Designing an antibody against a DUF433 protein

The target, a DUF433 domain-containing protein from Bacteroidota: MSASKPVQNQNGEIIFTGTDTAVSILFNYLKAGKSTEAFLEEYPQINLEQVLDVLELAEDQLTTTLSN

The starting antibody Fv, heavy and light: VH: EVQLVQSGAEVKKPGDSLKISCKGSGYTSTGFSLGWVRQKPGKGLEWMGIIYSRFNIIRYSPSSLGQVSISVDKSISTAYLQWSSLKASDTAMYYCARRPSPQEEDSPYGAFAYWGQGTLVTVSS VL: QSVLTQPPSVSAAPGQKVTISCSGSNSNIDWDPLSWYQQLPETAPKLLIYEANKRASGIPDRFSGSKSGTSATLGITGLQTGDEADYYCGTIDPGTSDDVFGTGTKVTVL

Co-folded model of the target and the binder:
């Protein structure tokens, strides 16, 4: 996680860098069937690049783990 | 090593179509964000748009939306900027630039780290 | 659309320090990530600073960056004639998710 800048660890919570918004909130939106656009409207301090980067990191971590 | 090599200079007339290219190496087409930046004569840098090739998402600046098309051919790691009808005001240097993916270790996050050499487009009557 | 304002020009003698400001038009925007680019005459831009204060590979430590609120500063110490160039800040506007470049600053070495 130290190599990634879209998120940071703040006292044990993974937040979007530059905000107090937990990354888990994005995933709660997606689990509830809501769009990334809806998330960005509610959390305007977060930009599309950060959301896409989080999704890319999550996918790559999963594929790296299963490829071992 | 990441390299971005752009197509050569173009001299065109108003109304002409044009497609310029930016061929990349040293990265996968699925893991990059590639932007287009123009610089009109004597002016500063102006972002035109970006392609997030991994997500098939293309975003345009307000001034570029409806004026140009951005695309990528992943099989040859090449991005394109295309006009259907050039105007004299399209005269500019056009750069492609790449933002590293978040999993590239020790890479500049959030920045256009790699730039093509530029393609000069001249549109005159 | 947000604007990143820079002074049009700064100048100093060789060996001196210059600073270049970059400020947002919206005082409530936290400009992160923020980068600085150098464009030497007739060349493509080159990344100097990313994440407000980190130097890109190969950039000498006489180039430094800082950020406070909606304002950022590029510092160049030990100014050399080869530093004569245009300098741009850049960021991603959180409100629109658009990339934005600053208005640019010409550095002249006297």
């Amino acid at each position: 996680m130290s190599a990634s800048k879209p998120v940071q660890n703040q006292n044990g919570e993974i937040i979007f860098t530059g905000t107090d918004t937990a990354v888990s909130i994005l995933f709660n939106y997606l689990k509830a069937g809501k769009s990334t656009e809806a998330f960005l409207e509610e959390y305007p301090q977060i930009n599309l690049e950060q959301v896409l980067d989080v999704l890319e990191l999550a996918e790559d971590q999963l594929t790296t783990t299963l490829s071992n | 090593e990441v390299q971005l090599v752009q197509s050569g200079a173009e001299v065109k007339k108003p109304g002409d179509s044009l497609k310029i290219s930016c061929k990349g190496s040293g990265y996968t087409s699925t893991g990059f964000s590639l932007g287009w930046v123009r610089q009109k004569p004597g002016k500063g840098l102006e972002w035109m748009g970006i392609i997030y090739s991994r997500f098939n998402i293309i975003r345009y600046s307000p001034s570029s939306l409806g004026q140009v098309s951005i695309s990528v051919d992943k099989s040859i790691s090449t991005a394109y900027l295309q006009w259907s009808s050039l105007k004299a005001s399209d005269t500019a240097m056009y750069y492609c630039a790449r933002r590293p993916s978040p999993q590239e270790e020790d890479s500049p996050y959030g920045a256009f780290a790699y730039w093509g050499q530029g393609t000069l487009v001249t549109v005159s009557s | 659309q947000s604007v990143l304002t820079q002074p049009p020009s700064v100048s100093a003698a060789p060996g001196q320090k210059v600073t270049i400001s970059c400020s947002g038009s919206n005082s409530n925007i936290d400009w992160d990530p923020l980068s600085w680019y150098q464009q030497l005459p007739e060349t493509a831009p080159k990344l100097l600073i990313y994440e407000a204060n980190k130097r890109a590979s190969g950039i000498p430590d006489r180039f430094s960056g800082s950020k406070s609120g909606t304002s950022a500063t590029l510092g160049i110490t030990g100014l050399q004639t080869g530093d004569e160039a245009d300098y741009y800040c850049g960021t991603i506007d959180p409100g629109t998710s658009d990339d934005v470049f600053g208005t640019g600053t010409k550095v002249t070495v006297l």

The site is an acidic helix, target L48 to D60, with neighbouring loops around K5 and Q45. Numbering runs sequentially along each chain, and antibody residues are marked heavy or light. All structures and binding effects here are computed, not measured. Each round is compared with the reference, the best design so far.

What happens when heavy F55→I, light P94→V and light G95→N come together? Heavy F55 rests on target L52, L55 and E56, light P94 meets Q45, and light G95 grazes P44. Predicted affinity is lower. The variant cannot be placed reliably, and no single edit can be blamed.

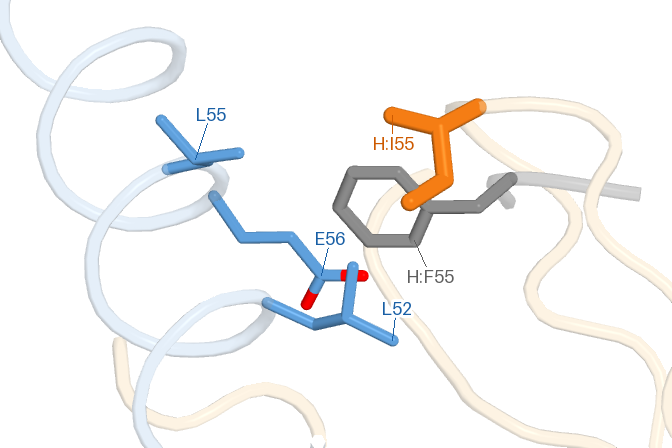
Heavy F55→I near target L52, L55 and E56, with the old side chain gray, the new one orange and target residues blue. Each close-up shows one of several predicted models, with close polar atoms joined by dashes; the text follows the consensus of the predictions, so the two can differ.

Can heavy Y52→K replace a tyrosine that hydrogen-bonds to target E49 and leans on L52? The edit is predicted to be harmful. No dependable binding pose emerges, which suggests that positive charge cannot substitute for the ring and hydroxyl, even beside an acid.

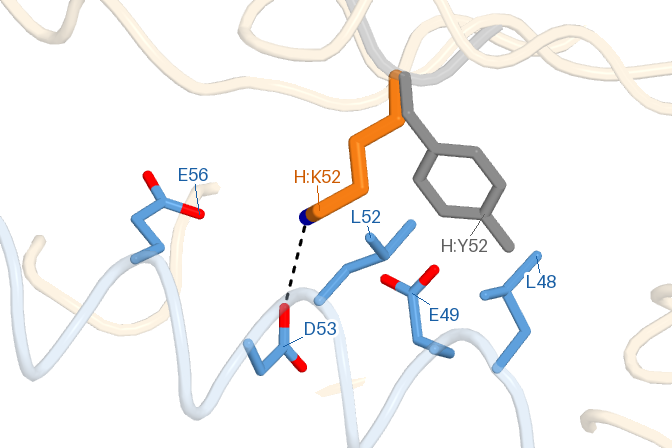
Heavy Y52→K near target L48, E49, L52, D53 and E56.

What about heavy S101→R, where serine just brushes target E56? The variant is superior by the score and becomes the reference. Arginine forms salt bridges with target D53 and E56, probably because it has both the reach and the charge. The heavy E104 backbone also gains a hydrogen bond to target K5.

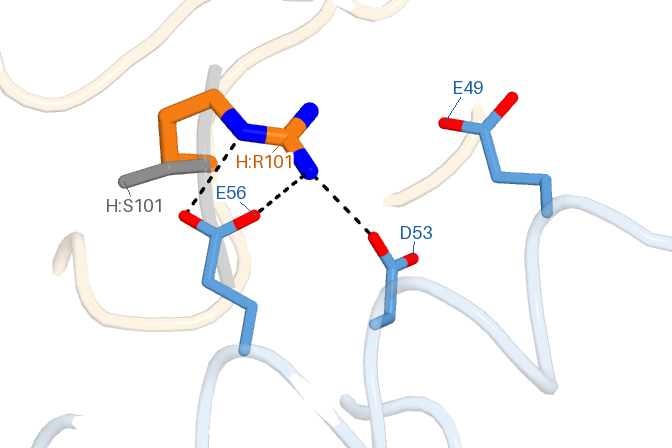
Heavy S101→R near target E49, D53 and E56.

How does heavy Q103→S fare, given that glutamine hydrogen-bonds to target E56 and D60 and touches L57? It is predicted to be harmless, but the reference stays. Serine only skims L57 and D60, so the glutamine's bonds seem dispensable.

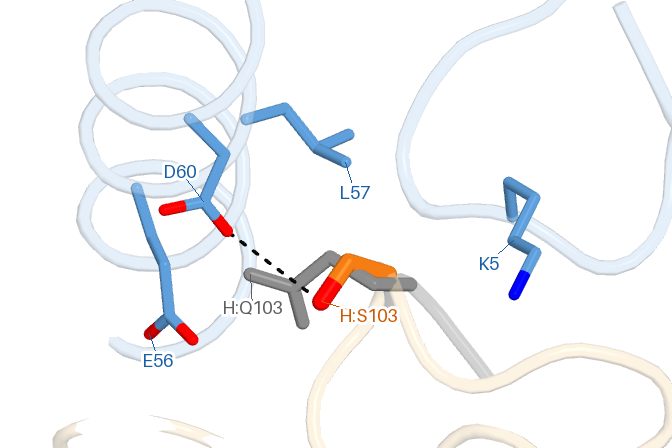
Heavy Q103→S near target K5, E56, L57 and D60.

What does heavy E104→W do to a position whose backbone bonds to target K5? Predicted affinity drops. Tryptophan settles against target V7 and L57, and the pose shifts. Light W31 gains target S4 and K5, but heavy R99 loses packing on E49 and heavy Q103 lets go of E56. The bulky ring probably costs more along the helix than it earns.

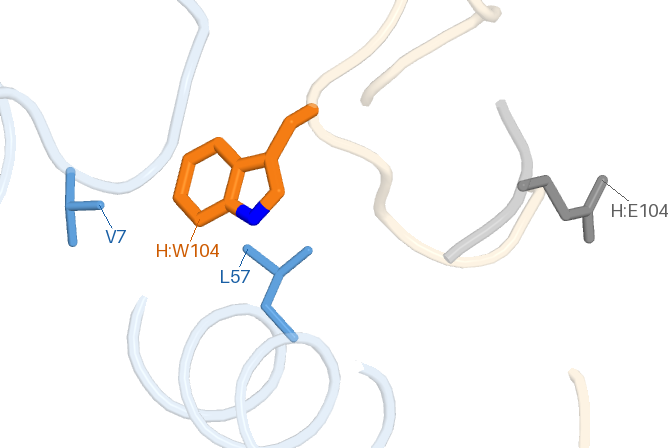
Heavy E104→W near target V7 and L57, with the old binder overlaid on the new pose.

Does heavy S107→N matter, when serine has no lasting target contact? Predicted affinity hardly moves, and serine stays. Asparagine brushes target A3 and S4, light E51 bonds to S4, and heavy P102 loses E56, perhaps an even trade.

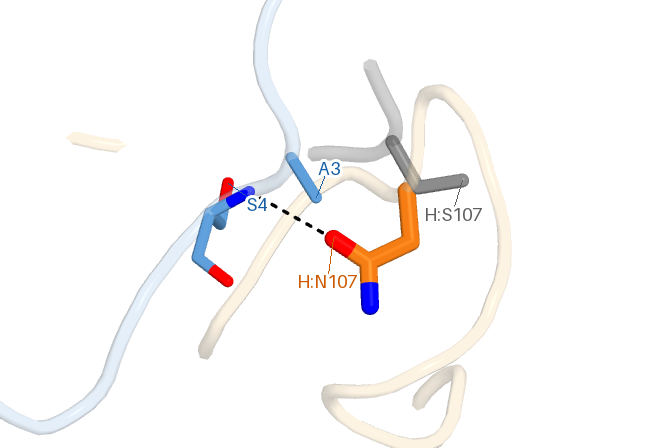
Heavy S107→N near target A3 and S4.

What follows from heavy G110→Q, another position without a steady partner? The edit is predicted to be helpful and is kept. Glutamine hydrogen-bonds to target N47, which apparently outweighs light I92 losing contact with E49.

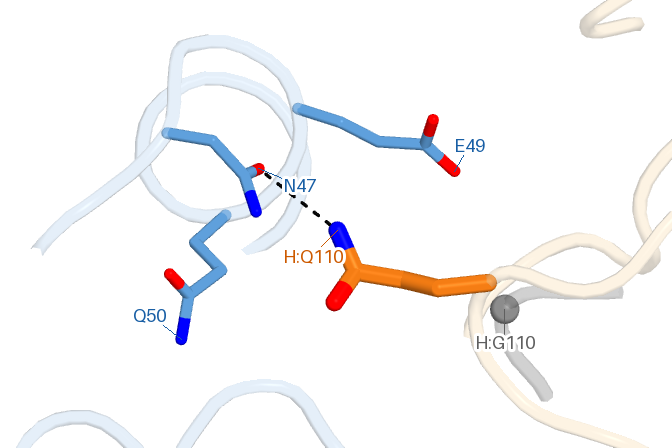
Heavy G110→Q near target N47, E49 and Q50.

And heavy S33→V, where serine makes no regular contact? Predicted affinity is higher, giving a new reference. Valine merely grazes target E49, and heavy P102 loses packing on E56, so the contacts do not explain the gain.

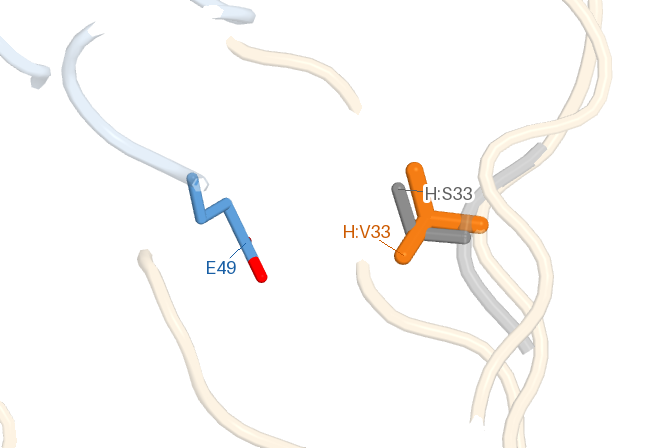
Heavy S33→V near target E49.

What does light D32→F change, given that aspartate stays mostly clear of the target? The two designs are level by the score, so aspartate remains. The ring lies against target Q45, I46 and N47, but added contact evidently need not bring added benefit.

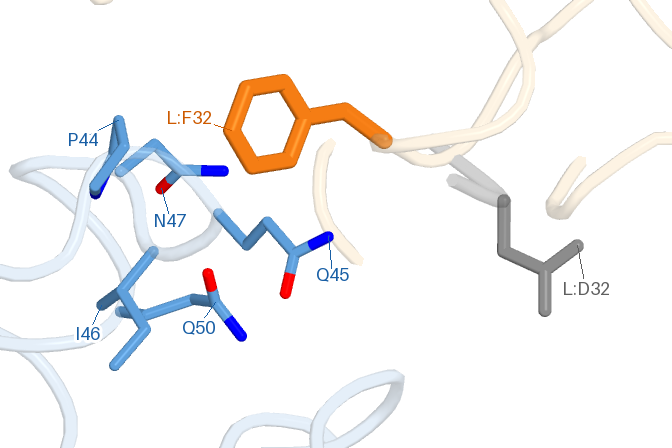
Light D32→F near target P44, Q45, I46, N47 and Q50, with the old binder overlaid on the new pose.

How do heavy Q103→S, light D32→G and light P94→T combine? Heavy Q103 bonds to target E56 and D60, light D32 has no partner, and light P94 skims P44 to I46. The set is superior by the score and is carried forward. Light T94 bonds to the target P44 backbone and packs against Q45, and light W31 gains both residues. Heavy S103 makes only faint contact, and light G32 nothing steady. The heavy edit was neutral alone, which points tentatively to the light pair.

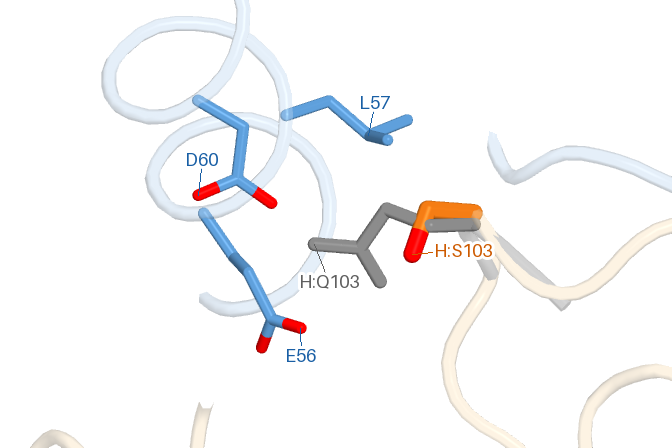
Heavy Q103→S near target E56, L57 and D60.

What if heavy I57→K, R99→K, S107→D and Y109→Q arrive at once? Heavy I57 touches target L52, R99 forms a salt bridge with E49, and S107 skims S2 to S4. Heavy Y109 lies along target S4 to P6 and bonds to D53. Predicted affinity is far lower, and the pose is too uncertain to read. Several established contacts are probably disturbed, but their shares cannot be separated.

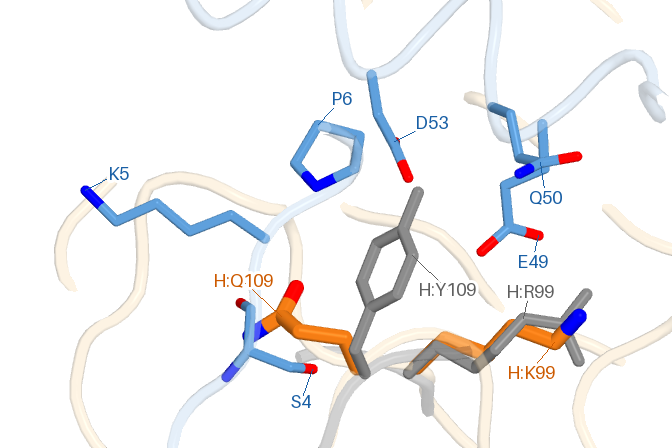
Heavy Y109→Q and R99→K near target S4, K5, P6, E49, Q50 and D53, with the variant overlaid on the earlier pose.

How does heavy S107→N behave now that serine skims target S2 to S4? Again it is predicted to be harmless, and the reference stands. The new hydrogen bond to target S4 joins backbone to backbone, so side-chain identity may matter little.

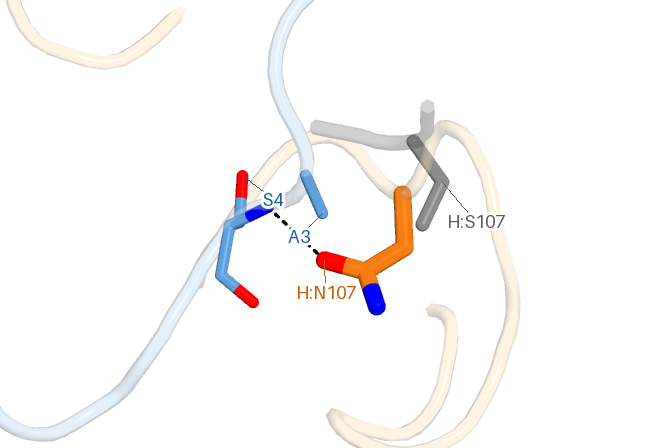
Heavy S107→N near target A3 and S4.

What comes of heavy V33→T, where valine grazes target E49? Predicted affinity is about the same, and valine stays. Threonine grazes E49 too. Heavy P102 and Q110 gain packing, while heavy R101 loses its bridge to target D53. The small branched shape common to valine and threonine may count for more than polarity.

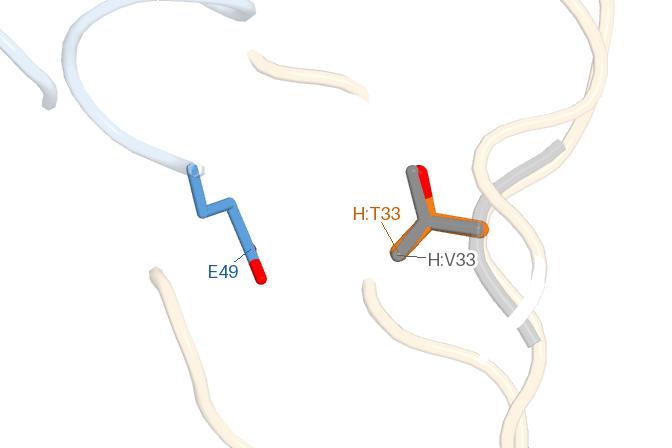
Heavy V33→T near target E49.

What is the effect of light D30→N, G32→F, P33→G and T94→S? Light D30 and G32 lack steady contacts, P33 brushes target N47, and T94 holds P44 and Q45. Together they are predicted to be helpful and become the reference. Light S94 bonds to target N47 and the Q45 backbone, F32 reaches T17 and G18, N30 brushes N47, and G33 sits clear. Light N28 replaces W31 against target P44, and heavy Q110 gives up its N47 bond. The light loops may fit better as a whole, though no edit is isolated.

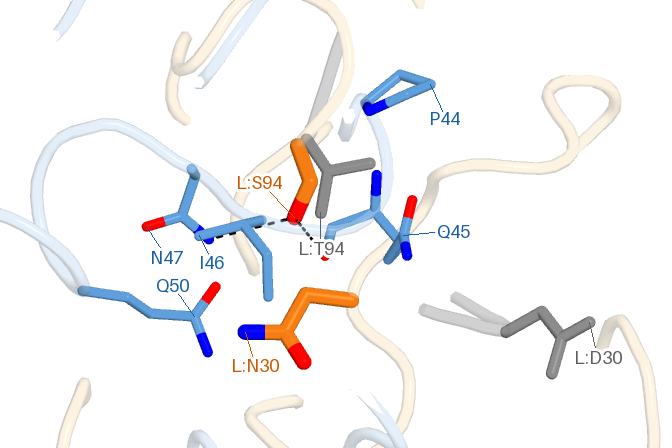
Light T94→S and D30→N near target P44, Q45, I46, N47 and Q50.

Where do heavy V33→Y, S107→N and Q110→L lead, together with light F32→L? Heavy V33 and Q110 graze target E49, the heavy S107 backbone bonds to K5, and light F32 covers T17 and G18. The variant is far inferior by the score and is dropped. Heavy Y33 bonds to target D53, and both it and heavy L110 press on E49, while the heavy N107 backbone bonds to S4. Light L32 keeps only T17, light N28 loses P44, and light S94 loses its Q45 bond. Crowding around E49 or a looser light-chain grip could be responsible.

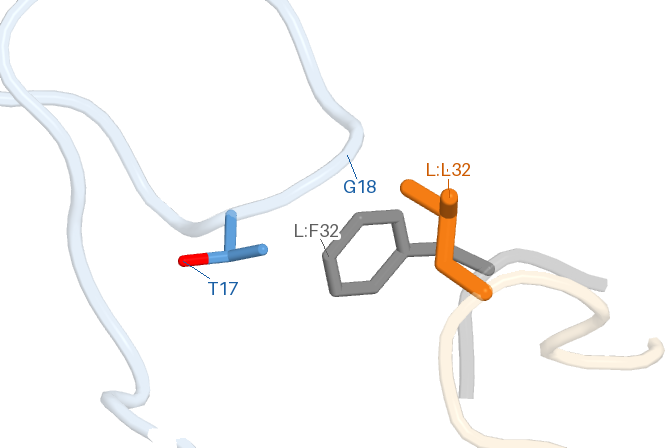
Light F32→L near target T17 and G18.

The best design is therefore the last reference, far superior to the start by the score, with a confidently predicted interface. It carries heavy S33→V, S101→R, Q103→S and G110→Q, and light D30→N, D32→F, P33→G and P94→S.

Its sequence: VH: EVQLVQSGAEVKKPGDSLKISCKGSGYTSTGFVLGWVRQKPGKGLEWMGIIYSRFNIIRYSPSSLGQVSISVDKSISTAYLQWSSLKASDTAMYYCARRPRPSEEDSPYQAFAYWGQGTLVTVSS VL: QSVLTQPPSVSAAPGQKVTISCSGSNSNINWFGLSWYQQLPETAPKLLIYEANKRASGIPDRFSGSKSGTSATLGITGLQTGDEADYYCGTIDSGTSDDVFGTGTKVTVL

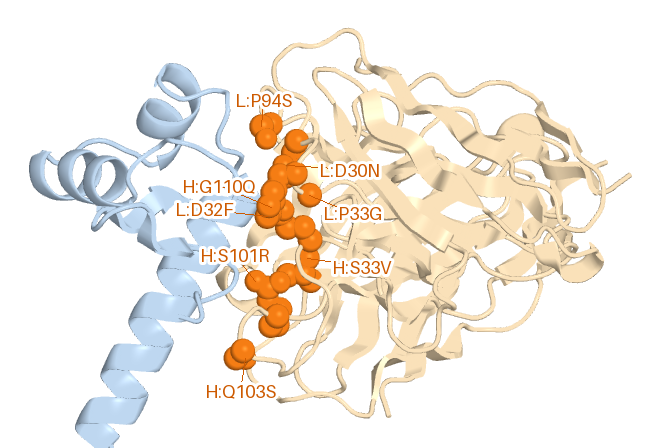
The final complex, with the target pale blue, the binder pale orange and side chains that differ from the start as orange spheres.

For this target, the predictions favor arginines facing the acidic helix: heavy R54 at E56, E59 and D60, heavy R99 at E49, and heavy R101 at D53 and E56. Heavy Y52 and Y109 combine ring packing with hydrogen bonds, while heavy F55 and I57 cover target L52. Small branched residues suit heavy 33, and glutamine beats glycine at heavy 110. The favored light chain has a small hydroxyl side chain at 94 against the target's P44 to N47 loop and phenylalanine at 32, though both gained only alongside other edits. Heavy 103 and 107 tolerate the polar swaps tried. The predictions argue against lysine at heavy 52, tryptophan at heavy 104, replacing several core contacts at once and, less certainly, adding bulk around target E49.